Target: sulfurtransferase complex subunit TusB from Nitrospirota, possibly one domain of it: MKTLHILRKTSEPIALEAIQSDPRAAVLLIQDAVLTKGVFPVETYACREDLDARGIDRSFRPVDYNDIARLIVEYDRVITW

Starting antibody Fv, with heavy (HC) and light (LC) chains each numbered sequentially: VH: QVQLQQSRAELARPGASVKMSCKASGYDIADYYTQWVKQRPGQALEWIGYIALLYDSTKNNQKFKDKATLTADKSSSTAYMQLSSLTSDDSAVYYCARWSSTDEYWGQGTTLTVSS VL: DIVLTQSPAILSVTPGDSVSLSCRASQSLDDFLHWYQQRSHESPRLLITYASELESGIPSRFSGNGSGTDFTLNINSVETEDFGMYFCQQLYEYPLTFGGGTKLEIK

Modelled complex:
Amino acid sequence: MKTLHILRKTSEPIALEAIQSDPRAAVLLIQDAVLTKGVFPVETYACREDLDARGIDRSFRPVDYNDIARLIVEYDRVITW
Amino acid sequence: QVQLQQSRAELARPGASVKMSCKASGYDIADYYTQWVKQRPGQALEWIGYIALLYDSTKNNQKFKDKATLTADKSSSTAYMQLSSLTSDDSAVYYCARWSSTDEYWGQGTTLTVSS
Amino acid sequence: DIVLTQSPAILSVTPGDSVSLSCRASQSLDDFLHWYQQRSHESPRLLITYASELESGIPSRFSGNGSGTDFTLNINSVETEDFGMYFCQQLYEYPLTFGGGTKLEIK
Repeated sequence: MKTLHILRKTSEPIALEAIQSDPRAAVLLIQDAVLTKGVFPVETYACREDLDARGIDRSFRPVDYNDIARLIVEYDRVITW
Repeated sequence: QVQLQQSRAELARPGASVKMSCKASGYDIADYYTQWVKQRPGQALEWIGYIALLYDSTKNNQKFKDKATLTADKSSSTAYMQLSSLTSDDSAVYYCARWSSTDEYWGQGTTLTVSS
Repeated sequence: DIVLTQSPAILSVTPGDSVSLSCRASQSLDDFLHWYQQRSHESPRLLITYASELESGIPSRFSGNGSGTDFTLNINSVETEDFGMYFCQQLYEYPLTFGGGTKLEIK
């Protein structure tokens, strides 16, 4: 079962625990979550529009809204935090 | 120019402890996961665990729970692994790596020899 | 712990041959399997992620396929720099175990 975790903020301790406990997880950063300083041990995407709006150039894989829609369909479970 | 430079080869006696280092350059070690892997000569790789300093998080393979202690120091950008109660089975090359699903950077390895 | 069984243990070939290396898992991994190359006296090098995704900078003669419990690394037209050890690693659950390896050696 593949789980996509959508984060909207930089500090979500319960989300971090869930992500770190499942190496099959993936992460999508949106809104202020794109300000996250660290990385995750799993595939991590970031909303391109949210990165651009904040002037961020990070090593996350940028995705537009069409890509986000495809990600949501590709994963068996989606959890928004 | 991400690079991990590991400490020099170690020679130790049974029952001793050693502490190896893995110095990161080109990035802040506190922002990434650093994993550790063991390889005995001619044998497979064994996953020891990881440390993520920013998240105050470590995870160890249960096989190494009482053998390996993972720490890191942000000010020196260095990860450490301490191996305790050494036996000849601990003789191996130990690698550190910046761990990511999309790119990995590996140290050059530290050889540990445990002999009486 | 998930066990990964690689076969054959040793594969002797002549440069130019095409080969396939097998990795079998003790349970389904879906596609959570990576492939590594390790040349003599070198650190491991990531080749393939998620069973089939070729890593940047890796020659296109490498490919991977499979899902579930059976995975294959393919090397099309082996070159002299390809000799060495090949390992699979599962990323399905902790601890992140490795296979025993296949040694690719010159005939």

All structures and binding outcomes here are computed, not measured.

## Step 1: HC Y50H

HC Tyr50, in CDR-H2, only grazes target Gln20. If Y50H is introduced, binding is predicted to weaken sharply. The variant has no reliable pose, and so faint a contact does not explain the loss.

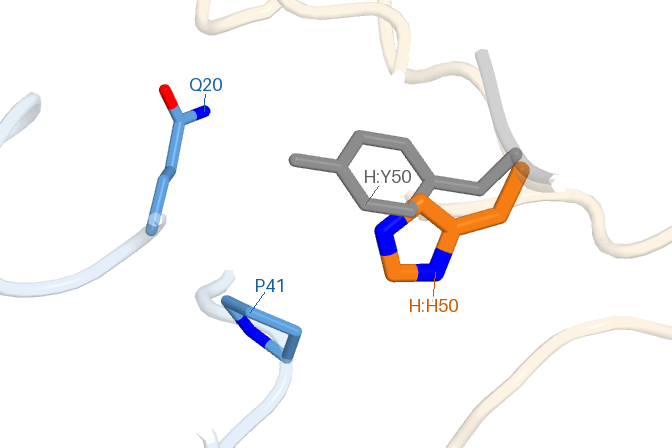
HC Y50H overlaid on the earlier pose near target Gln20 and Pro41, with the old side chain gray, the new one orange and target residues blue. Only one of the repeated predictions is pictured each time, with dashes for its possible hydrogen bonds; the text follows the consensus of the predictions, so the two can differ.

## Step 2: LC D31Y/Y92R/E93R

LC Tyr92, in CDR-L3, lies against and hydrogen-bonds to target Arg24. LC Glu93 brushes target Pro23, and LC Asp31 makes no lasting contact. The mutant is predicted to bind far less tightly than the best design so far. Its pose is uncertain. The added arginines may repel Arg24, but no mutation is isolated.

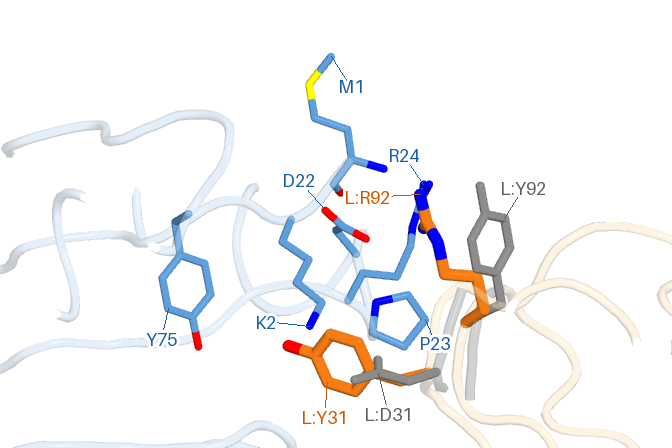
LC Y92R/D31Y overlaid on the earlier pose near target Lys2, Pro23 and Arg24.

## Step 3: HC S101Y

HC Ser101, in CDR-H3, rests against target Val42. With S101Y, the binder is predicted to underperform the best design so far. No dependable pose emerges; a ring may be too bulky here.

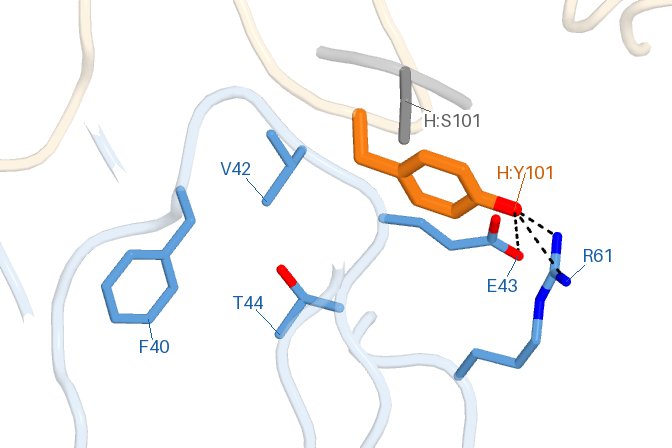
HC S101Y with target Val42, Glu43, Thr44 and Arg61.

## Step 4: HC Y32K/S57P, LC F32L

HC Tyr32 contacts target Val39, HC Ser57 hydrogen-bonds to target Gln20, and LC Phe32 lies against target Lys2 and Arg24. With these mutations, binding is expected to weaken greatly. The pose is unresolved, and losing either ring or the serine hydroxyl could contribute.

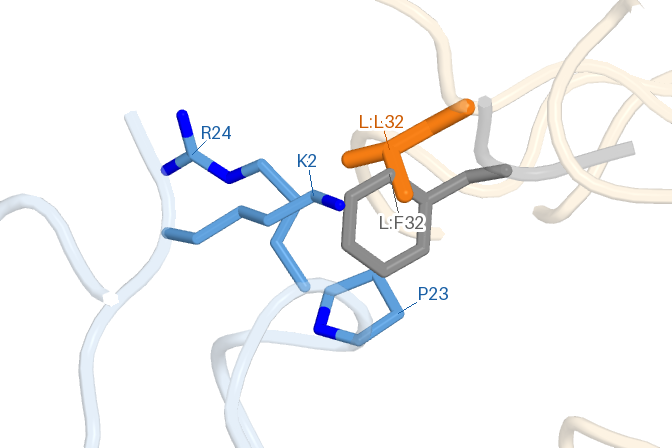
LC F32L with target Lys2, Pro23 and Arg24.

## Step 5: HC Y32M/Y33H/Y55L

HC Tyr32 touches target Val39. HC Tyr33 covers target Gln20 and Val39 to Pro41, hydrogen-bonding to Gln20. HC Tyr55 meets target Leu16 and hydrogen-bonds to the Val39 backbone. The mutant is predicted to engage less tightly than the best design so far.

HC Met32 disengages, His33 keeps only Pro41, and Leu55 touches Leu16 and Gln20. New contacts from neighboring binder residues apparently fail to make up for the lost rings and hydrogen bonds.

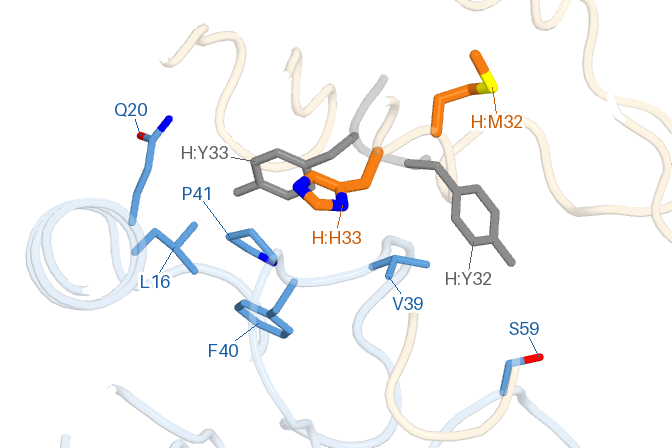
HC Y33H/Y32M with target Gln20, Val39, Phe40 and Pro41.

## Step 6: HC D31Y

HC Asp31, in CDR-H1, makes a backbone-to-backbone hydrogen bond with target Val39. With D31Y, the binder is predicted to outperform the best design so far, and the mutation is kept.

HC Tyr31 preserves that bond and lies against target Lys37 and Gly38, although HC Tyr33 loses its packing against Gln20. The ring probably helps by covering loop surface that the short aspartate left open.

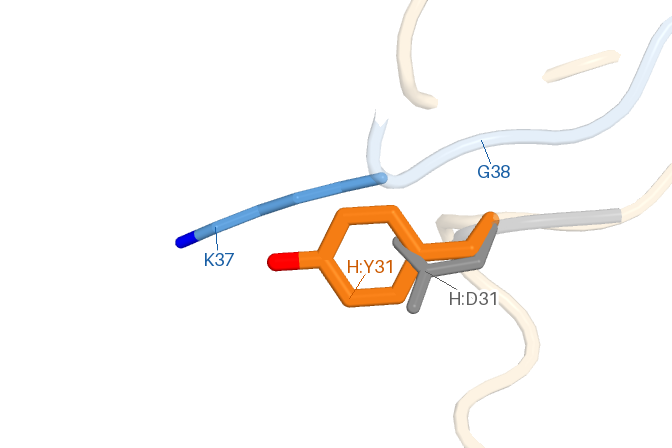
HC D31Y with target Lys37 and Gly38.

## Step 7: HC Y33F/Y55A, LC L96V

HC Tyr33 and Tyr55 hydrogen-bond to target Gln20 and the Val39 backbone, respectively, while LC Leu96 contacts target Pro23. If these mutations are introduced, predicted binding falls steeply. No reliable pose remains. Both hydroxyls and some nonpolar surface disappear together, so the cause is unassigned.

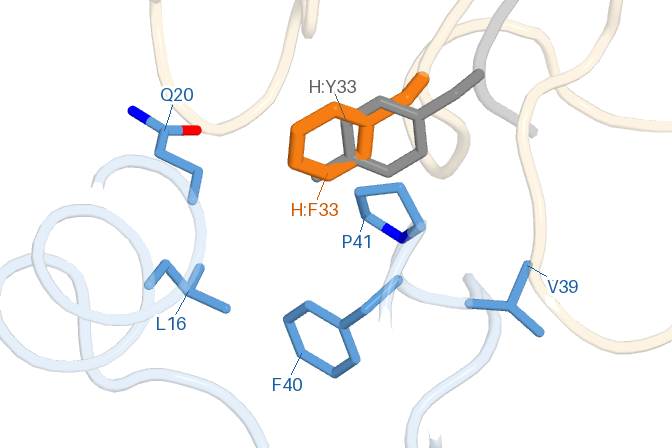
HC Y33F with target Gln20, Val39, Phe40 and Pro41.

## Step 8: HC Y32R

HC Tyr32 sits against target Val39. The binder bearing Y32R is predicted to bind much less tightly than the best design so far.

HC Arg32 still reaches Val39, and HC Tyr33 regains its packing against Gln20, but HC Tyr31 loses its backbone bond to Val39. Tyrosine at 32 may help hold CDR-H1 in position for that bond.

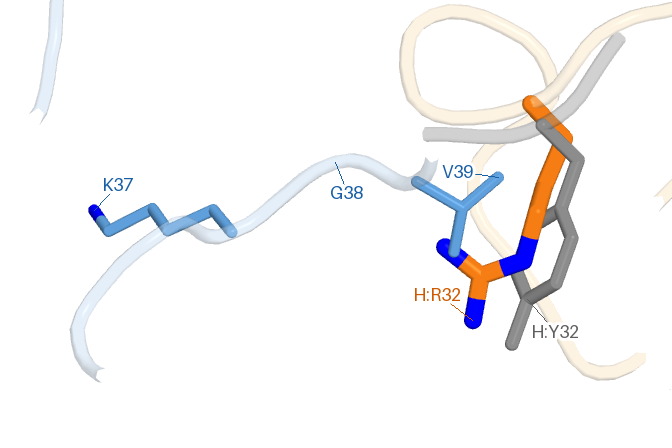
HC Y32R with target Lys37, Gly38 and Val39.

## Step 9: HC Y32A/S57T, LC Y94P

HC Tyr32 touches target Val39, HC Ser57 bonds to target Gln20, and LC Tyr94 meets target Pro23. This variant is predicted to fall far short of the best design so far. Its placement is uncertain. Removing the rings plausibly costs packing, and proline may also reshape CDR-L3.

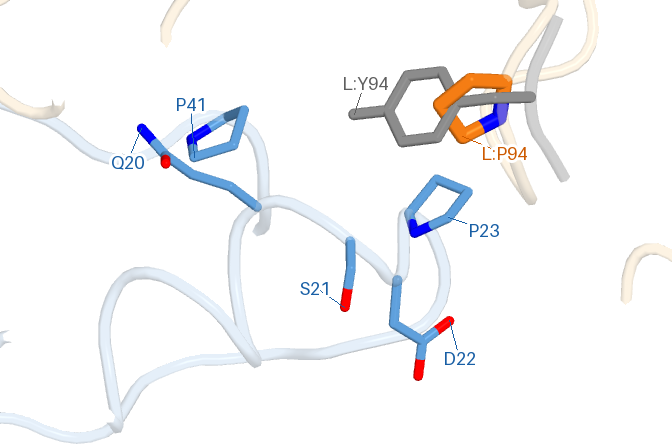
LC Y94P overlaid on the earlier pose near target Gln20, Ser21 and Pro23.

## Step 10: HC T58I, LC D31K/E53R

HC Thr58 and LC Asp31 have no persistent target contact, and LC Glu53, in CDR-L2, grazes target Arg61. With these mutations, binding is predicted to improve, and all three are carried forward.

LC Arg53 forms a salt bridge with target Glu43 and lies against Arg61 despite their like charges. LC Asp30 gains a salt bridge with target Lys2, and LC Tyr50 meets Glu43. HC Ile58 and LC Lys31 stay uninvolved. Better charge pairing is a plausible reason, though no mutation is tested alone.

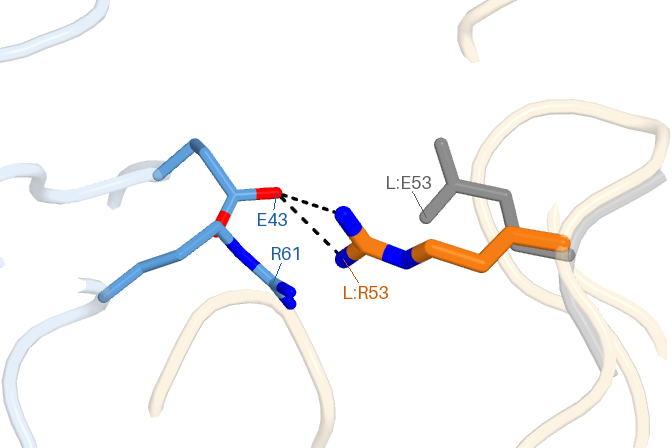
LC E53R with target Glu43 and Arg61.

## Step 11: LC Y94W

LC Tyr94 lies against target Ser21 and Pro23. The Y94W binder is predicted to engage about as tightly as the best design so far and is not retained.

LC Trp94 keeps both contacts and hydrogen-bonds to the target Gln20 backbone, while LC Tyr92 adds a bond to Arg24. Either ring seems adequate here.

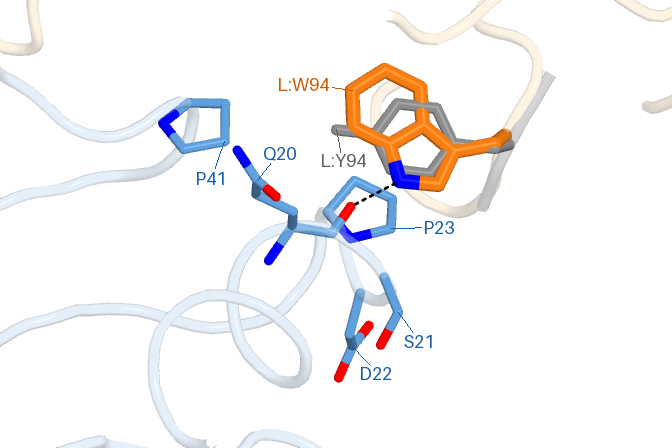
LC Y94W with target Gln20, Ser21 and Pro23.

## Step 12: HC A52H

HC Ala52, in CDR-H2, makes no sustained target contact. With A52H, the binder is predicted to underperform the best design so far by a wide margin.

HC His52 only skims target Gly38 and Val39. HC Tyr55 gains a hydrogen bond to the Gly38 backbone and LC Tyr92 one to Arg24, while LC Tyr50 loses Glu43. In this setting, histidine may add bulk without finding a bonding partner.

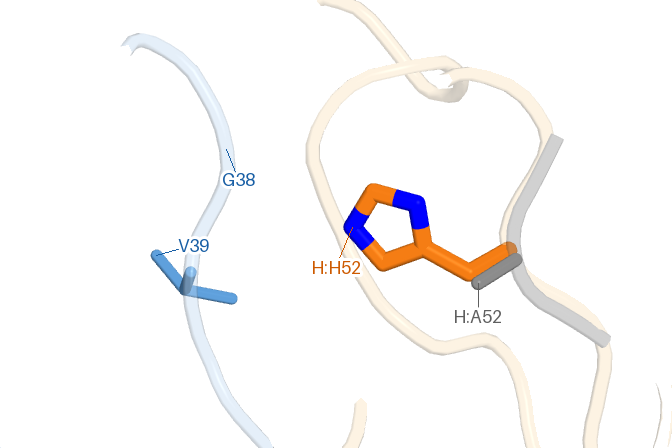
HC A52H with target Gly38 and Val39.

## Step 13: HC Y32F/A52H/S57H

HC Tyr32 contacts target Val39, HC Ala52 is unengaged, and HC Ser57 bonds to target Gln20. If these mutations are introduced, binding is expected to weaken.

HC Phe32 touches target Val39 and Ser59, and HC His57 rests against Gln20. HC His52 now hydrogen-bonds to the Val39 backbone, while HC Tyr55 moves its bond to Gly38. These contacts do not clearly explain the decline.

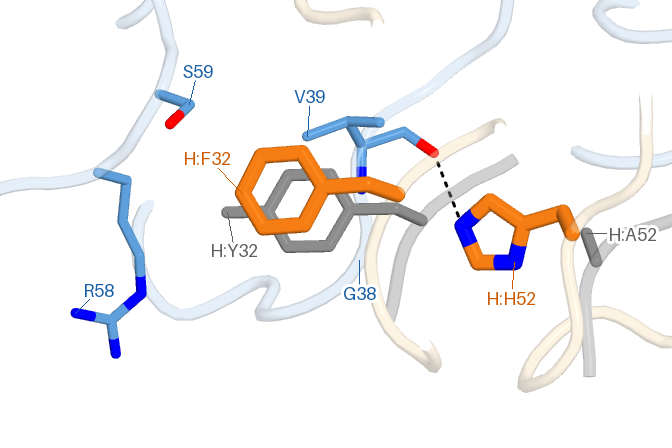
HC Y32F/A52H with target Gly38, Val39 and Ser59.

## Step 14: LC Y92I

LC Tyr92 lies along target Arg24 and bonds to it through the backbone. The Y92I binder is predicted to bind far less tightly than the best design so far.

LC Ile92 retains both interactions, so the contacts leave the drop unexplained. A flat ring may suit arginine's planar, charged end better than a branched chain does.

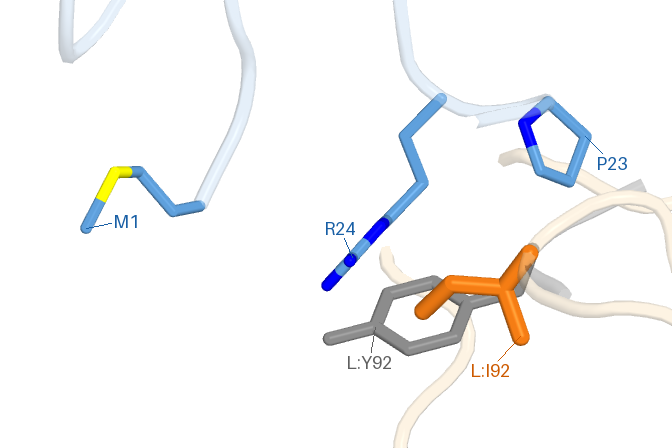
LC Y92I with target Met1, Pro23 and Arg24.

## Step 15: HC A52H/S57H, LC L96K

HC Ala52 is unengaged, HC Ser57 bonds to target Gln20, and LC Leu96 brushes target Pro23. This variant is predicted to outperform the best design so far and replaces it.

The histidines repeat their step 13 contacts, and HC Tyr55 again switches to Gly38. HC Tyr32 reaches target Ser59, HC Tyr50 meets Pro41, and LC Lys96 has no stable contact. Relative to step 13, only HC Tyr32 and LC Lys96 differ, so either or both may account for the reversal. His52 appears to depend on its surroundings.

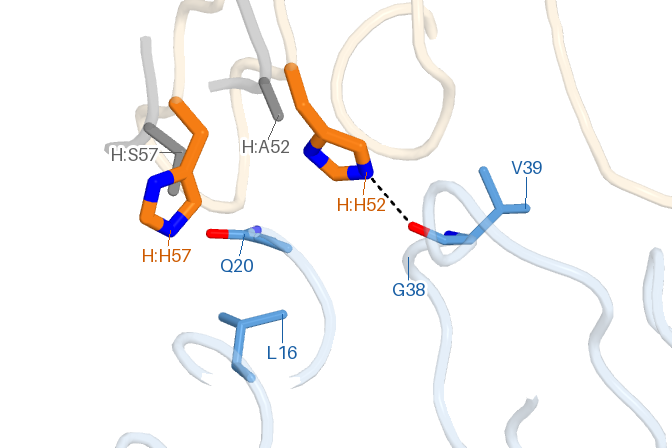
HC S57H/A52H with target Leu16, Gln20, Gly38 and Val39.

## Step 16: HC Y55S, LC D30W/E93Y

HC Tyr55 touches target Leu16 and Gly38, bonding to the latter's backbone. LC Asp30 pairs with target Lys2, and LC Glu93 skims target Pro23 and Arg24. With these mutations, predicted binding weakens drastically. The pose is unreliable; losing the tyrosine's reach or the salt bridge could be responsible.

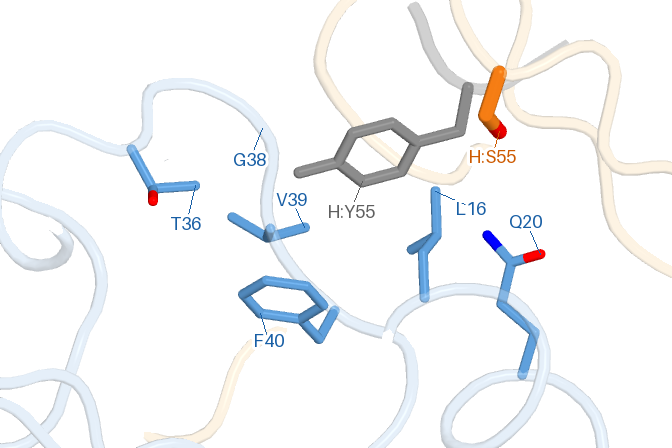
HC Y55S overlaid on the earlier pose near target Leu16, Gly38 and Val39.

## Step 17: LC Y50F

LC Tyr50, in CDR-L2, rests against target Glu43. The Y50F binder is predicted to engage about as tightly as the best design so far, so tyrosine stays. LC Phe50 keeps the contact, suggesting that the hydroxyl adds little.

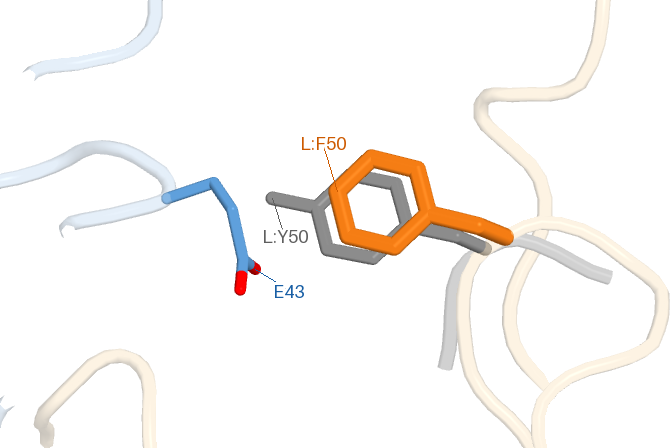
LC Y50F with target Glu43.

## The overall best design

The step 15 design carries HC D31Y/A52H/S57H/T58I and LC D31K/E53R/L96K. It has a confidently modelled interface and is predicted to bind far better than the start.

Final sequence: VH: QVQLQQSRAELARPGASVKMSCKASGYDIAYYYTQWVKQRPGQALEWIGYIHLLYDHIKNNQKFKDKATLTADKSSSTAYMQLSSLTSDDSAVYYCARWSSTDEYWGQGTTLTVSS VL: DIVLTQSPAILSVTPGDSVSLSCRASQSLDKFLHWYQQRSHESPRLLITYASRLESGIPSRFSGNGSGTDFTLNINSVETEDFGMYFCQQLYEYPKTFGGGTKLEIK

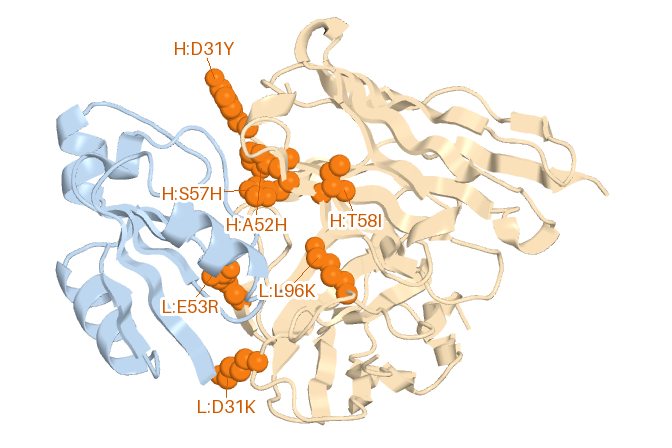
The final complex, with the target pale blue, the binder pale orange and side chains that differ from the start as orange spheres.

## What the predictions favor

Along the target loop from Lys37 to Val42, the predictions favor aromatic cover and hydrogen bonds to exposed backbone. HC tyrosines 31, 32, 33, 50 and 55 and Trp99 supply much of this, with Tyr32 also bonding to target Ser59. HC His52, bonded to Val39, is favored only alongside HC His57 and LC Lys96, with HC Tyr32 retained.

Around target Pro23 and Arg24, the models favor rings: LC Phe32, Tyr92, and tyrosine or tryptophan at 94. Either tyrosine or phenylalanine serves at LC 50. The preferred design also pairs LC Asp30, Arg53 and Glu55 with target Lys2, Glu43 and Arg61, respectively, though these salt bridges are not tested individually.

The predictions argue against histidine at HC 50, arginine at HC 32, isoleucine at LC 92, A52H alone, and a bulky ring in place of HC Ser101. Every variant that replaces HC Tyr32, Tyr33 or Tyr55 is predicted to bind more weakly, although most carry other mutations too.